The target was a cysteine-rich domain-containing protein from Desulfovibrionaceae.

Target sequence: MKSTTGKLSDWVVKIACGRDLETQLQEVAATGQHGAPQMLRTMALAANGFAGAPQQADLALVFGCYRPFSTPNILREVAWILGRLGMAHTWLEKENCCGLPLLHQVASEDRPQMVEAAQGFVRGNSKAAAQKGASRLAYCCAGCAHVAKSVDADGDVSHNYILDVLLDALKGQSLRVNPLKVAYFEGCHTSYRRPFPQTSLNWSAYRQFLEGVEGLEVLDVAGGLCCKNQPDRIVAAALDGGVDALVCACSGCTVALRGAGQGKLRVMSYTELLARALGYEPAEL

Starting minibinder sequence: MRKYRYKNMTVVMFKNPDGLYEIILKLRNPDTGKSKPIVTNIVKDKELAEKYFDLLVEFFKKALDS

Modelled complex:
Amino acid sequence: MKSTTGKLSDWVVKIACGRDLETQLQEVAATGQHGAPQMLRTMALAANGFAGAPQQADLALVFGCYRPFSTPNILREVAWILGRLGMAHTWLEKENCCGLPLLHQVASEDRPQMVEAAQGFVRGNSKAAAQKGASRLAYCCAGCAHVAKSVDADGDVSHNYILDVLLDALKGQSLRVNPLKVAYFEGCHTSYRRPFPQTSLNWSAYRQFLEGVEGLEVLDVAGGLCCKNQPDRIVAAALDGGVDALVCACSGCTVALRGAGQGKLRVMSYTELLARALGYEPAEL
Amino acid sequence: MRKYRYKNMTVVMFKNPDGLYEIILKLRNPDTGKSKPIVTNIVKDKELAEKYFDLLVEFFKKALDS
């Protein structure tokens, strides 16, 4: 398969994708996971309390290839919130990558073949989830959720971004934080290159939900910026707003912006903010 | 609180204003001189934070040596 990615200036991409695209595809097909640090992902899951999955649940979590080691706090925040809400959940012993890194690299002439491969990976997750009694998959990675919803919209197991699951369960709950002013960065989802014509995620709903959180003041960071290419501009915009923290709706943005904001700006995942709004004390996670 | 450097890798762990341990691993791009974050974690439990820091150091040293 041919790649259209002419420049790989991202060190994360160089480490994970330094092999040709066919080798990457074979790795995902053989192991389920994309990227060189497969063992790191397994060890990170174990270290963060995800070594043994419950055998059965209606809801099954999908962590993504990189999130277990790149933002494991998000996984713990999700589990904590679900536990607080009394929502039983499981996860997959052998999770498949959604195929997004491959879809980003493949040349247009080979894209239908790569979409078919991604569909196979996603359906493998659906089968594994169904075997655990799950009717719903919840994705901790927005890109993974988007691919899954795009390639398997009519599947027997529903595909959901984790924020949709959490916010639906929180309807009617009283949410409050001690007074907090945040900058909000929705992400570059509308300018995100992908093979599919439309976003399948409810980005406006995630922003609107914050209006119901007592004690929270929100300043929106202007759209059109990319956390991968322009992280410093996003951090600067947040600092200019005089905020207590920057909140990210996307886990990839959380990685990039927490790094860029180190020593200058507290960066929170959306799930960290939700946990605090449910009475979670910062020192308890 | 803790800082480890090896080749183009830097791993730091510090207690943030909320009293939580933050761990950040960055890799420096030798062509541009810019560092990019690869790993971030926020951990309440110091023992878990230390173990995770050690895990990152061990793994990425091996990866950088190969």

All structures and binding outcomes here were predicted by modelling, and none was measured.

The first step changed the binder's valine 39 to leucine and isoleucine 42 to tryptophan, both in strand 4. Val39 had rested against the target's Phe69 and Ser70, while Ile42 touched Asn73 and Arg258 and hydrogen-bonded through its backbone to Arg76. Computed binding went down sharply, and the parent was kept. The variant could not be placed reliably on the target. Either larger side chain may have crowded the strand.

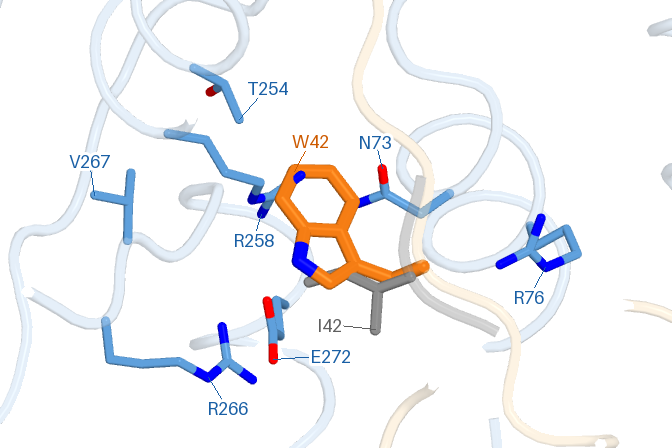
Isoleucine 42 to tryptophan, laid onto the parent's pose near the target's Asn73, Arg76 and Arg258, with the old side chain gray, the new one orange and target residues blue. These views use one predicted model apiece and draw its polar contacts as dashes; a bond that most other predictions lack is treated as absent in the text.

Glutamate 22 to glutamine was then paired with valine 39 to isoleucine. Glu22, in strand 3, had only grazed the target's Arg258 and Arg266, and Val39 lay against Phe69 and Ser70. The pair scored far below the parent in predicted binding and was dropped. No dependable pose emerged. Removing a negative charge near the arginines could have been responsible, as could the added bulk at position 39.

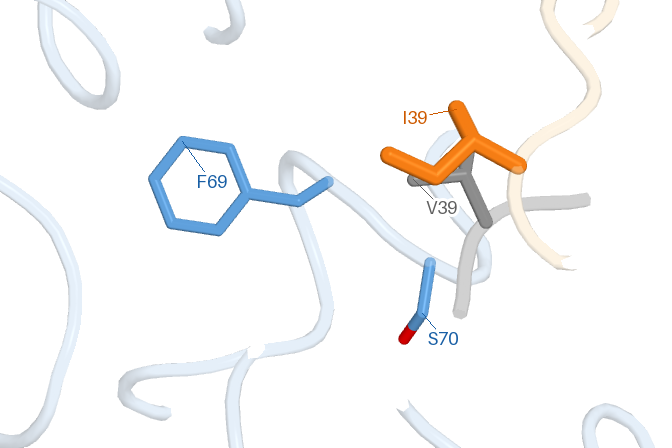
Valine 39 to isoleucine beside the target's Phe69 and Ser70.

Next came valine 39 to alanine alone, at the same contact with the target's Phe69 and Ser70. Computed binding went up, and this design became the parent. Ala39 still touched both residues. In the binder's helix, Phe59 gained the target's Met39 and Met43 and Leu64 reached Ile15, though Tyr52 lost Ala44. The smaller side chain probably let the binder settle more snugly.

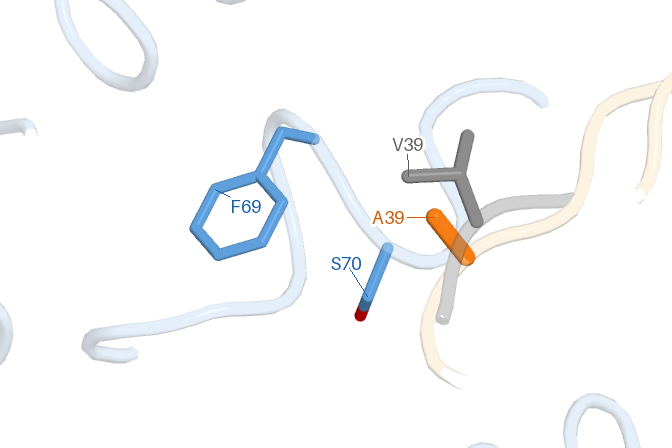
Valine 39 to alanine beside the target's Phe69 and Ser70.

The following step combined valine 43 to glutamate with alanine 63 to lysine. Val43, in strand 4, had brushed the target's Arg76 and Leu285, and Ala63, in the helix, had barely reached Ile15. The variant scored above the parent in predicted binding and replaced it, carrying Ala39 along. Glu43 formed a salt bridge with Arg76, and Lys63 lay against the target's Ala16 and hydrogen-bonded to its backbone, while Phe59 lost its methionine contacts. Both substitutions turned marginal contacts into specific ones, so the gain could not be assigned to either.

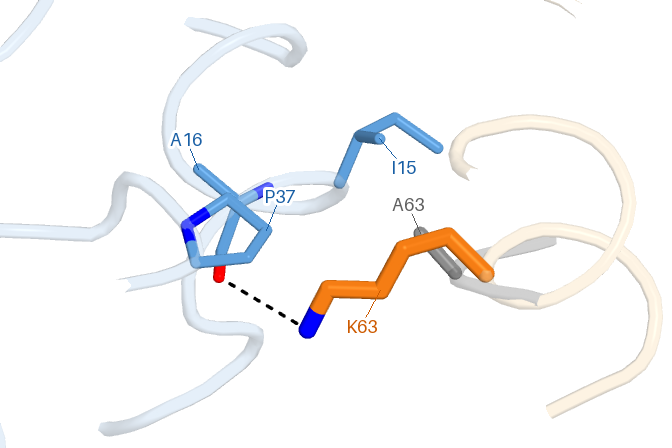
Alanine 63 to lysine near the target's Ile15, Ala16 and Pro37.

Isoleucine 24 to valine shortened a strand 3 residue that packed against the target's Arg258, Gly259 and Gln262. Computed binding held about level, and the parent stayed. Val24 only skimmed those residues, and the binder's Lys26 lost its hydrogen bond to Gln262, suggesting that neither interaction was essential.

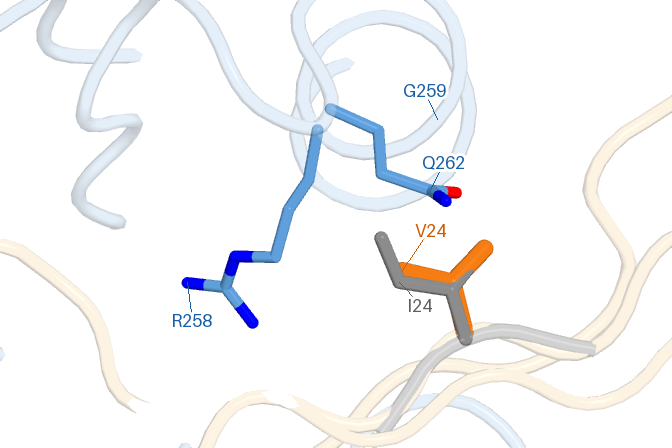
Isoleucine 24 to valine near the target's Arg258, Gly259 and Gln262.

Lysine 26 to tyrosine was tested with asparagine 41 to glutamine. Lys26, in strand 3, had hydrogen-bonded to the target's Gln262 and the Gly259 backbone; Asn41, in strand 4, had touched Pro72 and bonded to the Asn73 backbone. Together they were expected to hurt binding badly and were discarded. Tyr26 kept Gly259 but lost Gln262, while Gln41 kept its contacts and added a bond to the target's Asn48. Elsewhere, packing on the target's Arg258, Trp11 and Val12 was lost or rearranged. The binder may have shifted, but the contacts did not clearly explain so large a fall.

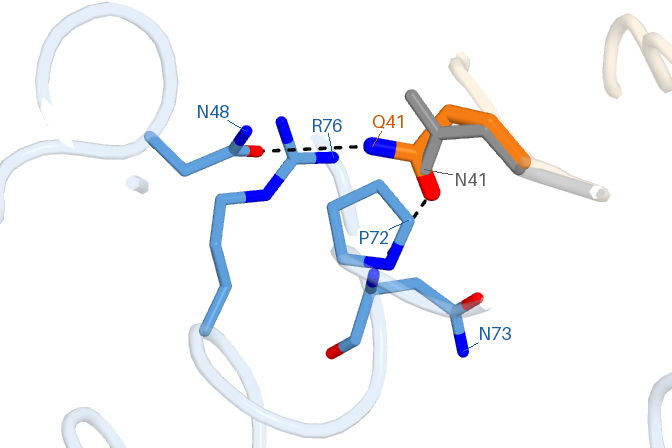
Asparagine 41 to glutamine among the target's Asn48, Pro72, Asn73 and Arg76.

Another step made glutamate 22 to tryptophan and leucine 55 to glutamate. Glu22 sat at the fringe of the target's Arg258 and Arg266, and Leu55, in the helix, packed against the target's Leu40 and Met43. Computed binding went far down, so the parent remained. The model found no trustworthy arrangement. A charge facing that hydrophobic patch was a plausible cause, though replacing Glu22 with a bulky ring may also have mattered.

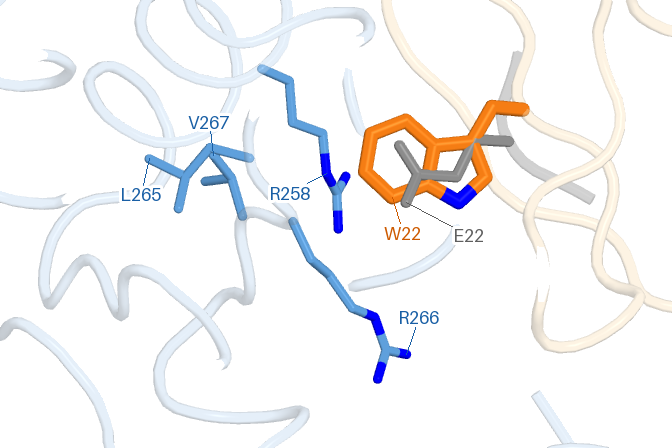
Glutamate 22 to tryptophan near the target's Arg258, Leu265 and Arg266.

Lysine 36 to glutamine altered a strand 4 residue in glancing contact with the target's Val12 and Lys228. Predicted binding scored alongside the parent's, and the substitution was not kept. Gln36 just reached the target's Trp11. New hydrogen bonds from the binder's Ile38 to Ser70 and from Asn41 to Arg76 brought no evident benefit.

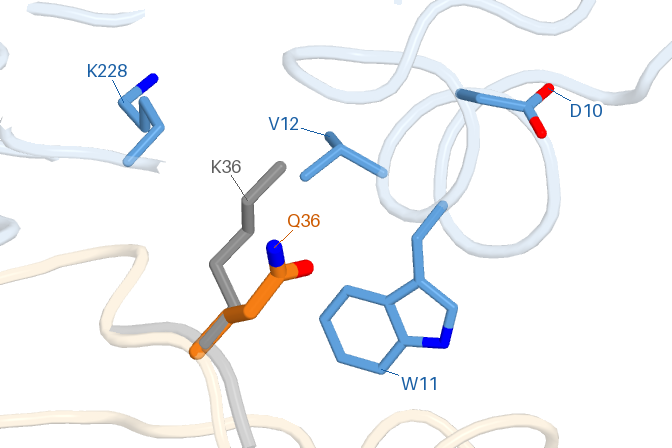
Lysine 36 to glutamine near the target's Trp11, Val12 and Lys228.

Threonine 40 to aspartate came with phenylalanine 60 to methionine. Thr40, in strand 4, had paired backbone to backbone with the target's Ser70, packed against Val255 and Arg258, and hydrogen-bonded to that arginine. Phe60, in the helix, had touched the target's Ile15 and Phe69. This variant fell far below the parent in computed binding and was set aside. Its pose was too uncertain to interpret. Burying a carboxylate beside Val255 may have been costly despite the nearby arginine, as may losing the aromatic ring.

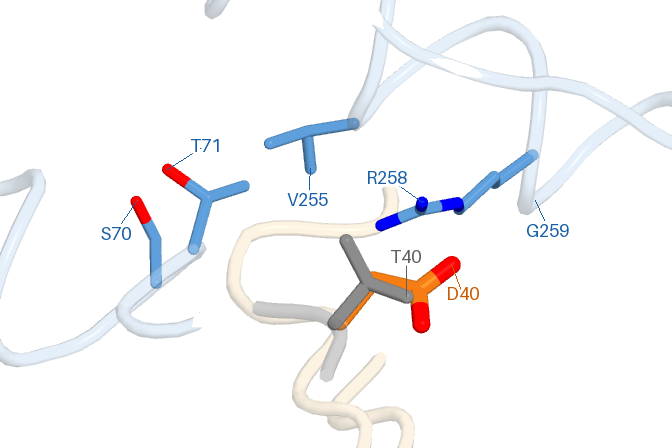
Threonine 40 to aspartate near the target's Ser70, Val255 and Arg258.

Proline 30 to serine changed a loop residue that leaned on the target's Trp11. It was expected neither to help nor to hurt binding, and the parent stood. Ser30 made no lasting contact, and the binder's Phe59 left the target's Pro37. The proline's packing appeared dispensable.

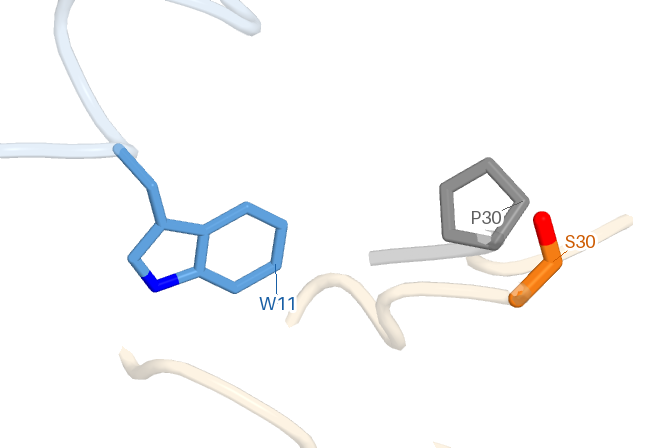
Proline 30 to serine beside the target's Trp11.

In strand 2, phenylalanine 14 to leucine replaced a ring lying against the target's Gln262. Computed binding barely moved, so Phe14 was retained. Leu14 made the same contact, suggesting that an aliphatic side chain sufficed. Hydrogen bonds from the binder's Lys26 and Lys63 disappeared at no apparent cost.

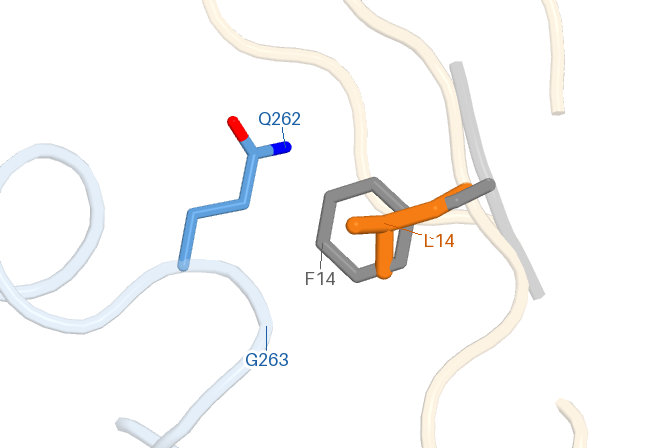
Phenylalanine 14 to leucine near the target's Gln262 and Gly263.

Leucine 20 to alanine trimmed a strand 3 residue that packed against the target's Pro282. The variant scored below the parent in predicted binding and was not adopted. Ala20 scarcely reached Pro282 and Ala283, so the longer side chain had probably supplied useful hydrophobic contact.

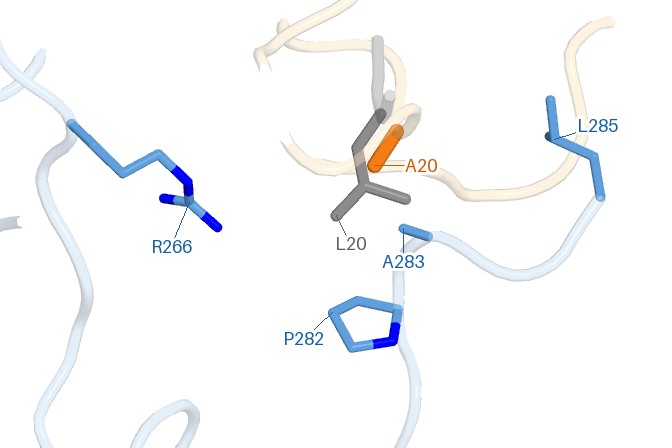
Leucine 20 to alanine near the target's Pro282 and Ala283.

Aspartate 18 to leucine replaced a loop residue that formed salt bridges with the target's Arg266 and Arg276 while sitting near the like-charged Glu272. Computed binding went down steeply, and the parent was kept. Leu18 merely rested against Arg266, and the binder's Ile42 lost contact with Asn73. The salt bridges evidently outweighed any repulsion from Glu272.

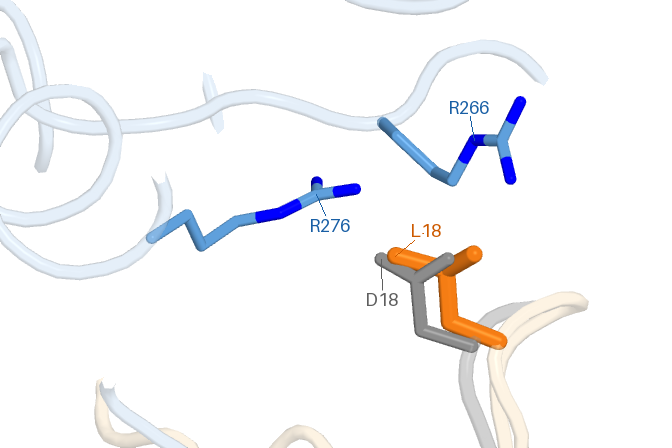
Aspartate 18 to leucine beside the target's Arg266 and Arg276.

Alanine 39 to leucine was combined with leucine 55 to glutamine. Ala39 had touched the target's Ser70, and Leu55 its Leu40 and Met43. The pair was expected to hurt binding greatly and was not carried forward. Leu39 reached both Phe69 and Ser70, but Gln55 kept only Met43, and the binder's Lys63 came away from Ala16. Bulk at position 39 or polarity at position 55 may have unseated the helix; either would fit the earlier steps.

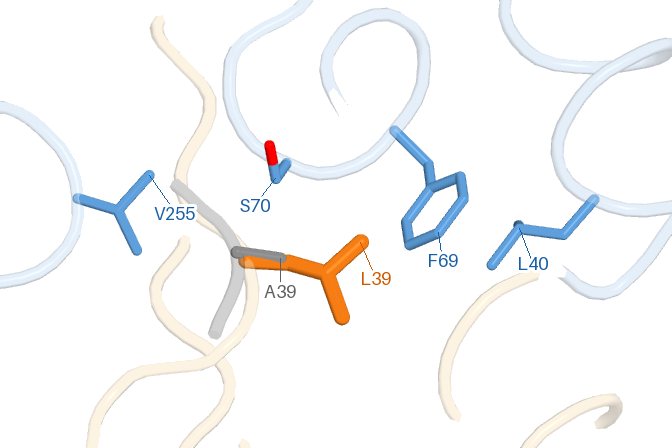
Alanine 39 to leucine near the target's Leu40, Phe69, Ser70 and Val255.

The best design carried valine 39 to alanine, valine 43 to glutamate and alanine 63 to lysine, and its computed binding was far above that of the starting design.

Final sequence: MRKYRYKNMTVVMFKNPDGLYEIILKLRNPDTGKSKPIATNIEKDKELAEKYFDLLVEFFKKKLDS

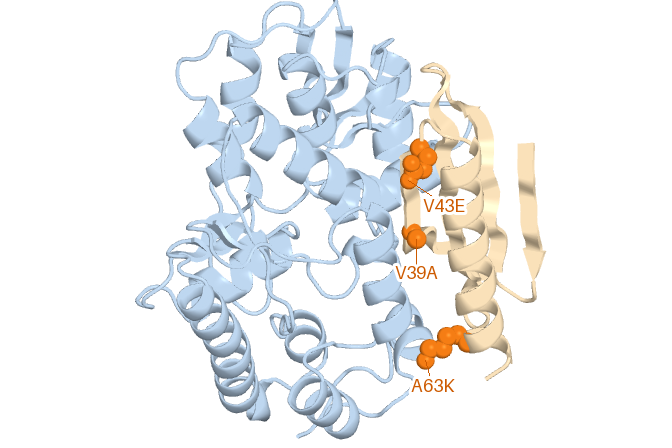
The final complex, with the target pale blue, the binder pale orange and the side chains that differed from the start as orange spheres.

The predictions favored a binder with an acidic residue at position 18 facing the target's Arg266 and Arg276, a sizeable hydrophobic residue at 20 against Pro282, and a small one at 39 beside Ser70. Single substitutions supported each of these. Glu43 near the target's Arg76 and Lys63 near its Ala16 were favored as a pair. Strand 4 lay along the target through Thr40, Asn41 and Ile42, while the helix covered a hydrophobic surface with Leu55, Phe59 and Phe60. Positions 14, 24, 30 and 36 tolerated the substitutions tried.

The clearest changes to avoid were removing the charge at 18 and shortening the side chain at 20. On evidence from paired substitutions only, the predictions also disfavored residues larger than valine at 39, polar or charged ones at 55, replacing Glu22, and the substitutions tried at 26, 40, 41, 42 and 60.